# A Helical Minibinder on the Loops of a Myxococcota Protein

The target is a twin-arginine translocation pathway signal protein from Myxococcota, possibly a single domain of it.

Target sequence: MGGFGGSPSTGGAGGGGDPFATCHQRGPTEGCYITEDNILGPYYKPGAPFDGNIADDLPGDLMLIQGVVYGCDCETPLAGAIVDVWQADSEGAYDNAGFTLRGKIETDENGRYSFVTIKPGWYLNGATYRPAHIHYKVSHADGLALTTQLYFEGDPYIDGDPYVKESLIIPLANGNVGRQAGLVGTFDIVLG

Starting binder, 63 residues: QAIERFEALDPADPNFEQNVVQLGEQLYGPDWGSSVDEEVERIQELIQELLQKAQEEQRERRQ

A model of the two together, with the target as the first chain:
């Protein structure tokens, strides 16, 4: 069971009163915690279209990422959160002129988001490569926001990477992405 | 000029991405990639070109 920020649990849930008066700490800690941040990197572009399928017809391993965005109480799903993602293509290159492999997903009434993409390729960082990763910028109208990166178990470059945090690594399982075979992962987010 | 400062960064440095991010924050503030500025886009292209060139040189040395 890999650590991910904001494990949904009832352990820290408050009762009545102001649900935002007592936020969990940013992780990693025991139990539920606010998702760890990560560097923005040099390739973010604002203005990506709302699009739950950024794979298009691109080469690479098809991948479905899904999850729930929670508030800092680790219990309240946040509808209307914006999950803004960007990544390299299967060859490790970003589209800096356009919005290929960039997209925004708005969470539904239960705080759920999902998007279809391809597994990102590796690109050089010094003497070794960065592991495959997807950049996230997550925001909500109540002012909560997160900048982070998502990583995947088994990537050969995880151990050498200065940016990877264990809580940001998820497993991928073989599954169906629409009508095609692909990889499926779950990444829940706790904003704080 | 900003371009020249980014060009001087060493893509073989293990901290290259961090150095790029730090320089960008120094020049443009936090979330500097969030600008729709053409200068930022050119910097992004330059950085990626420097990395790609370093990768190609690394492959050639191994052959």

All structures and binding effects here are computational predictions, with no experimental measurement behind them.

The binder lies across a site made mostly of loops. Its second helix meets target Gly41, Pro42 and Tyr163, its third runs past target Tyr43, Asn96 and Leu124, and the connecting loop reaches target Lys137. Each step alters the template, the best design so far.

## Phe16 to Leu, Asp31 to Asn, Glu41 to Phe, Leu51 to Arg

With these changes, affinity will probably decrease sharply. No reliable pose emerges. In the template, binder Asp31 forms a salt bridge with target Lys137, which neutral Asn cannot keep, and Leu51 lies near target Tyr43, Tyr123 and Leu124, where Arg may be unwelcome. No single change can be blamed.

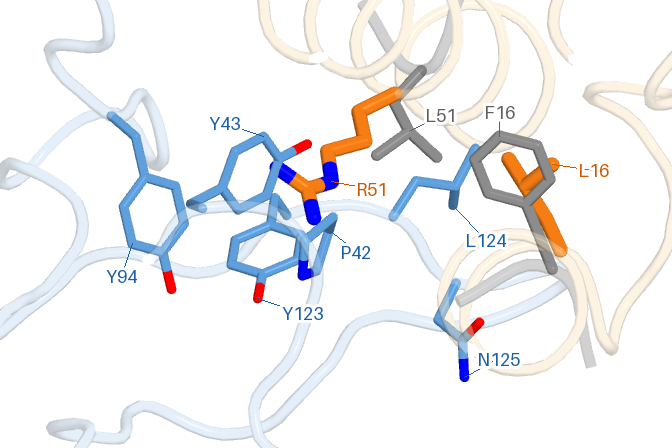
Binder Leu51 to Arg and Phe16 to Leu, overlaid on the template pose near target Tyr43, Tyr123 and Asn125, with old side chains gray, new ones orange and target residues blue. Throughout, dashed lines are the polar contacts of just the one model drawn; some don't hold up in repeat predictions, and the text doesn't count them.

## Pro14 to Ile, Phe16 to Tyr, Gln18 to Phe, Trp32 to Tyr

The predicted outcome is a large loss of binding. The variant cannot be placed with confidence. Binder Pro14 and Gln18 make backbone hydrogen bonds to target Asn125 and Tyr163, respectively, and Trp32 rests on target Pro42. Losing the rigid proline might loosen its loop, although the effects are inseparable.

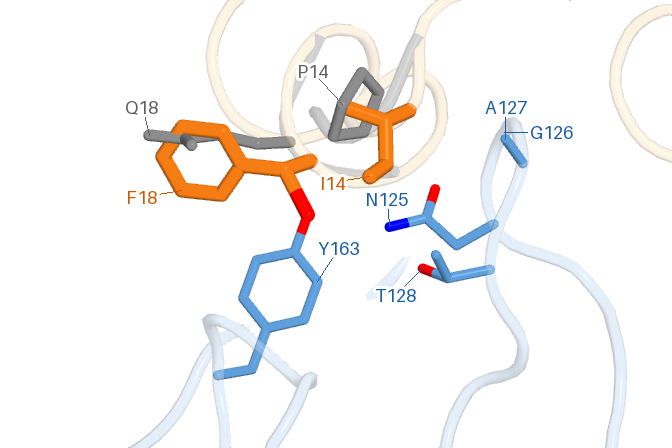
Binder Pro14 to Ile and Gln18 to Phe, near target Asn125 and Tyr163.

## Phe16 to Ala

For this variant, computed affinity falls steeply. No credible pose remains, yet binder Phe16 only grazes target Asn125. Its ring may instead support the binder's own fold, which would also fit the losses of both earlier variants that replace it.

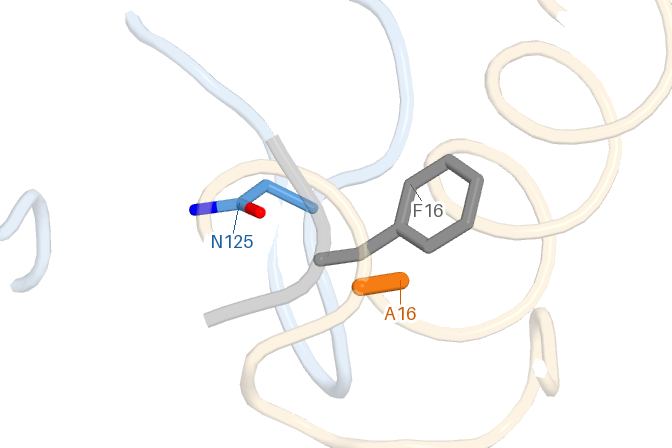
Binder Phe16 to Ala, overlaid on the template pose beside target Asn125.

## Val20 to Leu

Here the modelled strength of binding shrinks. Binder Val20, in the second helix, sits against target Pro42, while the Leu variant has no dependable pose. The longer side chain may overfill a close fit.

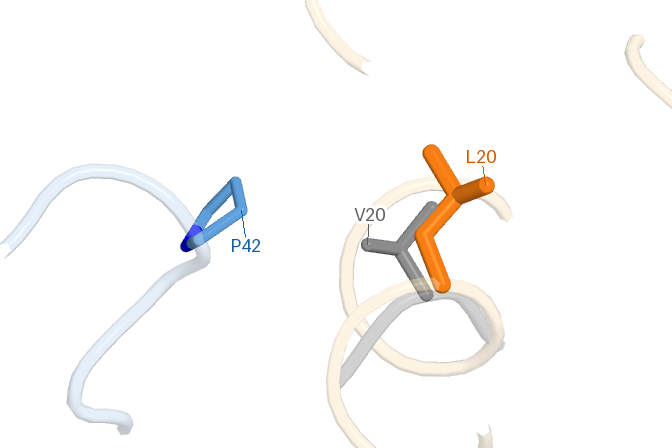
Binder Val20 to Leu, beside target Pro42.

## Glu41 to Ser

With this change, affinity will probably stay put. In the third helix, binder Glu41 leans on target Asn96, whereas Ser hydrogen-bonds to target Lys45. One modest contact apparently substitutes for another, and the template is kept.

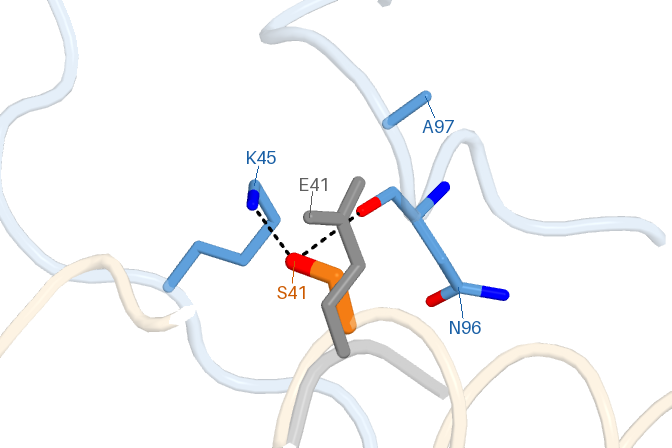
Binder Glu41 to Ser, with target Lys45, Asn96 and Ala97.

## Glu17 to Leu

The predicted outcome is a large gain in binding. Binder Glu17 lies against target Pro42 and Tyr163, hydrogen-bonds to Tyr123 and pairs with Arg130. Leu gives up those polar bonds and packs against target Pro42, Asn125, Arg130 and Tyr163, while binder Ile47 also reaches Pro42. Burying a carboxylate here probably costs more than its bonds repay. Leu17 enters the template.

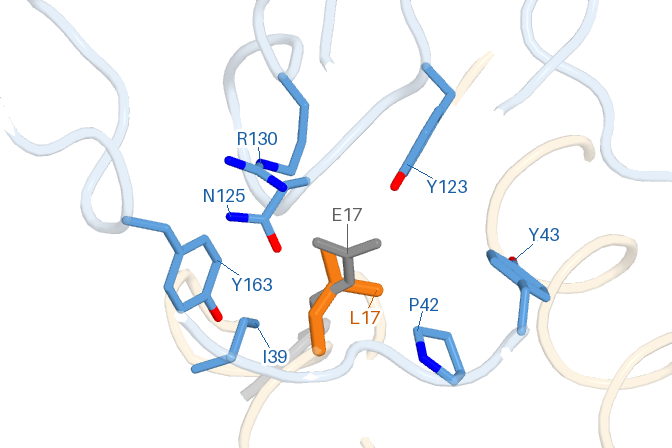
Binder Glu17 to Leu, among target Pro42, Tyr123, Arg130 and Tyr163.

## Pro14 to Lys, Leu17 to Lys, Ala54 to Met, Gln58 to Ile

Relative to the template, computed affinity falls a long way. The pose becomes uncertain. Binder Lys17 would bring a positive charge beside target Arg130, a plausible liability. The other three positions touch the target only lightly, but their changes may contribute.

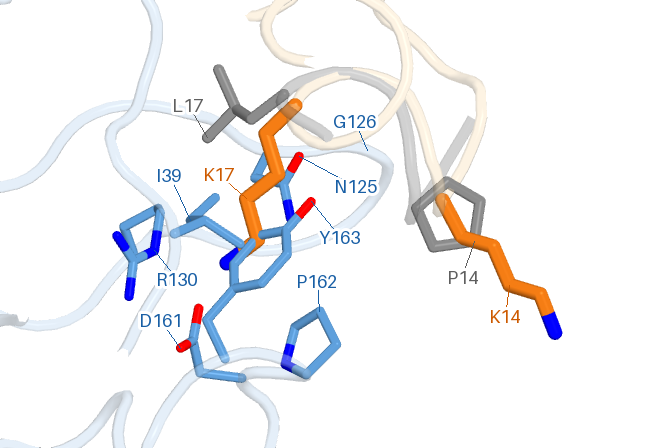
Binder Leu17 to Lys and Pro14 to Lys, overlaid on the template pose near target Asn125, Arg130 and Tyr163.

## Val21 to Asp

The modelled strength of binding shrinks greatly. Binder Val21 packs against target Gly41; Asp keeps that contact and adds a hydrogen bond to the glycine backbone. In this pose, the bond may not compensate for stripping water from a charged group.

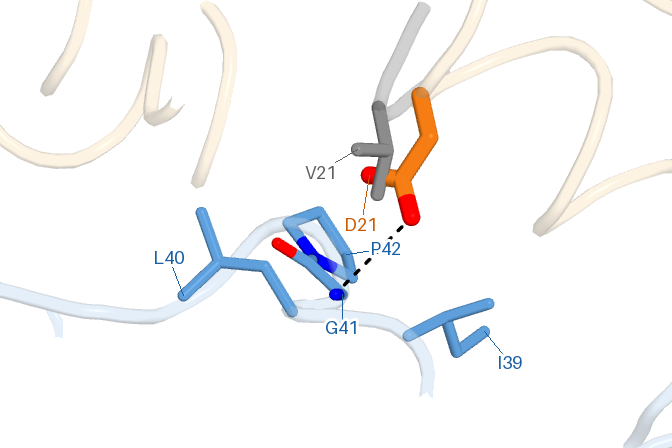
Binder Val21 to Asp, beside target Leu40, Gly41 and Pro42.

## Glu41 to Ile

After this change, affinity will probably decrease. In the current template, binder Glu41 forms a salt bridge with target Lys45 and touches Asn96 and Ala97. Ile scarcely reaches the latter pair, and binder Gln44 loses its hydrogen bond to the backbone of target Tyr44. Since Ser was tolerated, polarity seems to matter more here than charge.

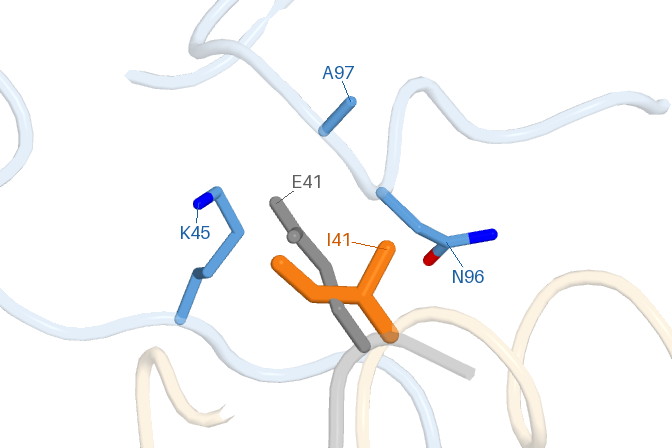
Binder Glu41 to Ile, with target Lys45, Asn96 and Ala97.

## Trp32 to Asp

The expected outcome is a heavy loss of binding. No convincing pose is found. Binder Trp32 now only brushes target Leu40, Gly41 and Pro42, so direct contacts explain little. The indole may help organize the binder's connecting loop.

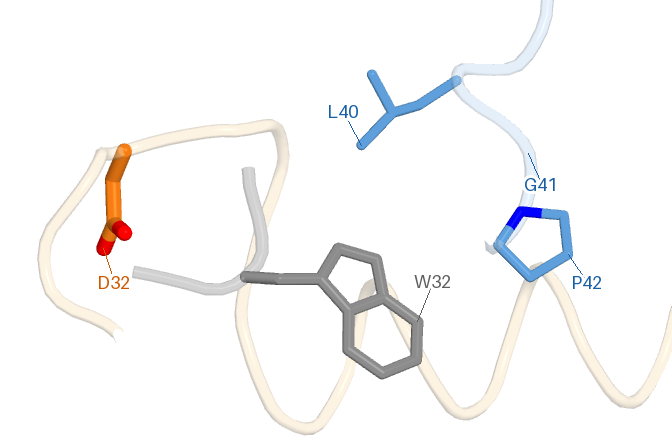
Binder Trp32 to Asp, overlaid on the template pose near target Leu40, Gly41 and Pro42.

## Leu51 to Phe

For this variant, predicted affinity rises. Binder Leu51 falls just short of target Tyr43, Tyr123 and Leu124, whereas Phe settles against Tyr123 and Asn125, and binder Ile47 gains contact with Tyr43. The broader ring probably fills spare room, outweighing binder Leu17's lost contact with target Asn125 and Arg130. Phe51 is carried forward.

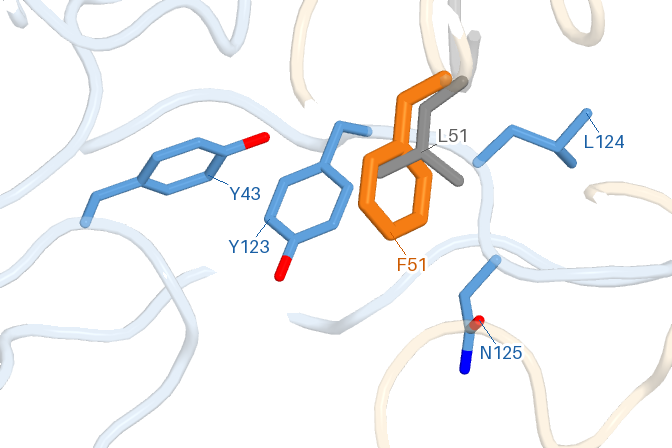
Binder Leu51 to Phe, beside target Tyr43, Tyr123, Leu124 and Asn125.

## Val21 to Asp, Ser34 to Asp, Gln44 to Lys, Gln48 to Ile

With this group, the computed strength of binding grows. The pose shifts. Binder Asp21 hydrogen-bonds to the backbone of target Leu40 and Gly41, and Asp34 takes over the salt bridge to target Lys137 from Asp31. Both binder glutamines surrender hydrogen bonds to the target backbone: Lys44 makes little contact, while Ile48 packs against target Tyr43 and Asn96.

Asp21 alone was unfavorable on an earlier template, so its value may depend on the new placement. No change can claim the gain individually, and all four join the template.

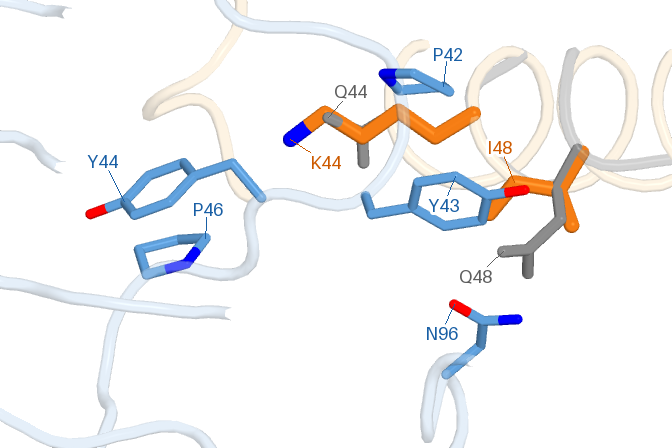
Binder Gln48 to Ile and Gln44 to Lys near target Tyr43, Tyr44 and Asn96, with the old binder overlaid on the new pose.

## Gln52 to Glu

With this substitution, affinity will probably hold steady. Binder Gln52 skims target Asn96, and Glu instead hydrogen-bonds to target Tyr43. The bond may merely replace one with water. The template retains Gln52.

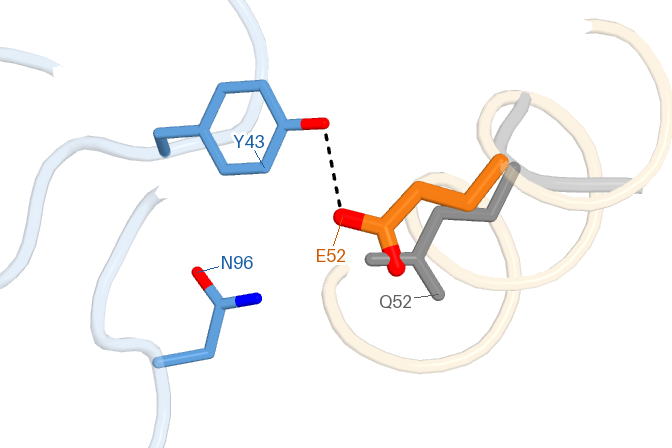
Binder Gln52 to Glu, with target Tyr43 and Asn96.

## Leu17 to Glu, Asp21 to Val, Ile48 to Asn, Phe51 to Leu

The predicted outcome is a severe loss of binding. No trustworthy pose survives. The changes undo the individually favorable binder Leu17 and Phe51, remove the carboxylate that binds the target backbone, and make position 48 polar beside target Tyr43. Weaker nonpolar packing is a likely contributor.

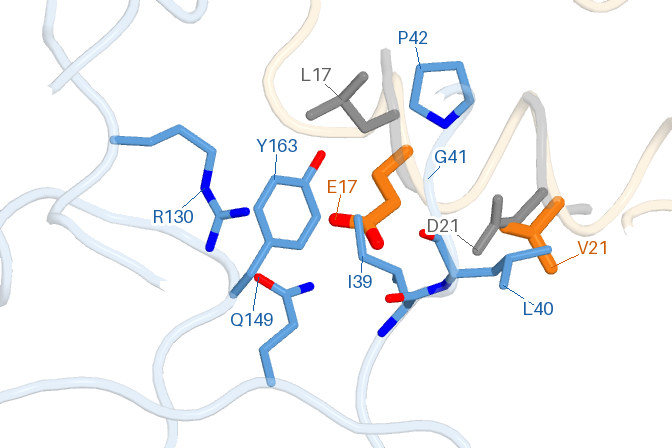
Binder Leu17 to Glu and Asp21 to Val, overlaid on the template pose near target Leu40, Gly41, Pro42 and Tyr163.

## Phe16 to Val, Leu17 to Asp, Gln18 to His, Arg62 to Met

Modelled affinity falls far below the template's. The binder's position is unresolved. Asp17 would put charge where Leu meets target Ile39, Pro42 and Tyr163, and Met62 cannot reproduce the arginine's hydrogen bond to the backbone of target Ala127. Binder Phe16 and Gln18, both near target Tyr163, change too, so the cause stays open.

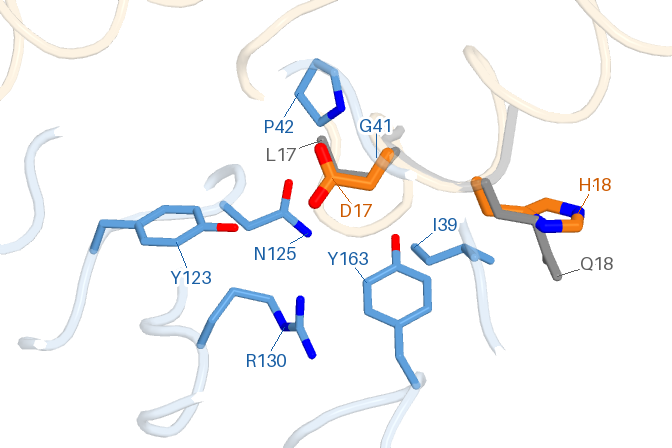
Binder Leu17 to Asp and Gln18 to His, near target Ile39, Pro42 and Tyr163.

## Leu17 to Tyr

The expected strength of binding shrinks markedly. Like Leu, binder Tyr17 contacts target Ile39 and Pro42, but it no longer packs against Tyr163. It hydrogen-bonds to the backbone of target Gly41, while binder Asp21 loses its own bond there and its packing on target Leu40. The larger ring appears to crowd out its neighbor.

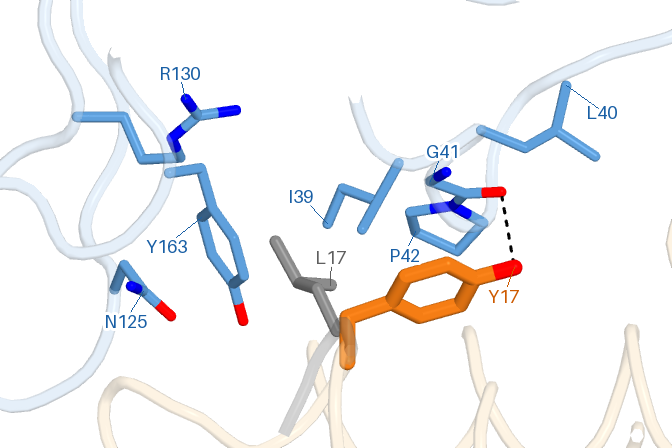
Binder Leu17 to Tyr, among target Ile39, Gly41, Pro42 and Tyr163.

## The resulting design

The best design carries Leu17, Asp21, Asp34, Lys44, Ile48 and Phe51. It has a confidently modelled interface and is predicted to bind far better than the starting design.

Final sequence: QAIERFEALDPADPNFLQNVDQLGEQLYGPDWGDSVDEEVERIKELIIELFQKAQEEQRERRQ

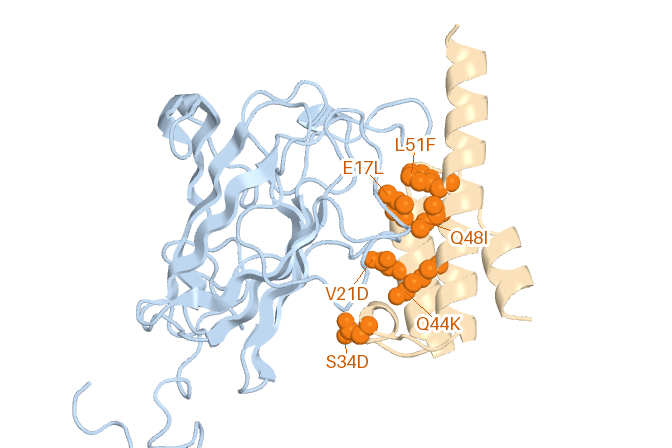
The final complex, with the target pale blue, the binder pale orange and side chains that differ from the start as orange spheres.

## What this target wants

The predictions favor a medium-sized aliphatic side chain at binder position 17, against target Ile39, Pro42 and Tyr163, and an aromatic ring at 51, against target Tyr123 and Asn125. Binder Ile47 and Ile48 extend this nonpolar surface over target Pro42 and Tyr43.

Around it, binder Asp21 binds the backbone of target Leu40 and Gly41, and Asp34 pairs with target Lys137, though these are favored only as a set with Lys44 and Ile48. Binder Pro14 and Gln18 hold target Tyr163 through their backbones, while Gln55 and Arg62 hydrogen-bond to the backbone of target Leu124 and Ala127.

The models also favor keeping binder Phe16 and Trp32, despite their light contact, and a polar residue at 41. They disfavor charge or a bulky ring at 17, lengthening Val20, and introducing Asp21 on its own.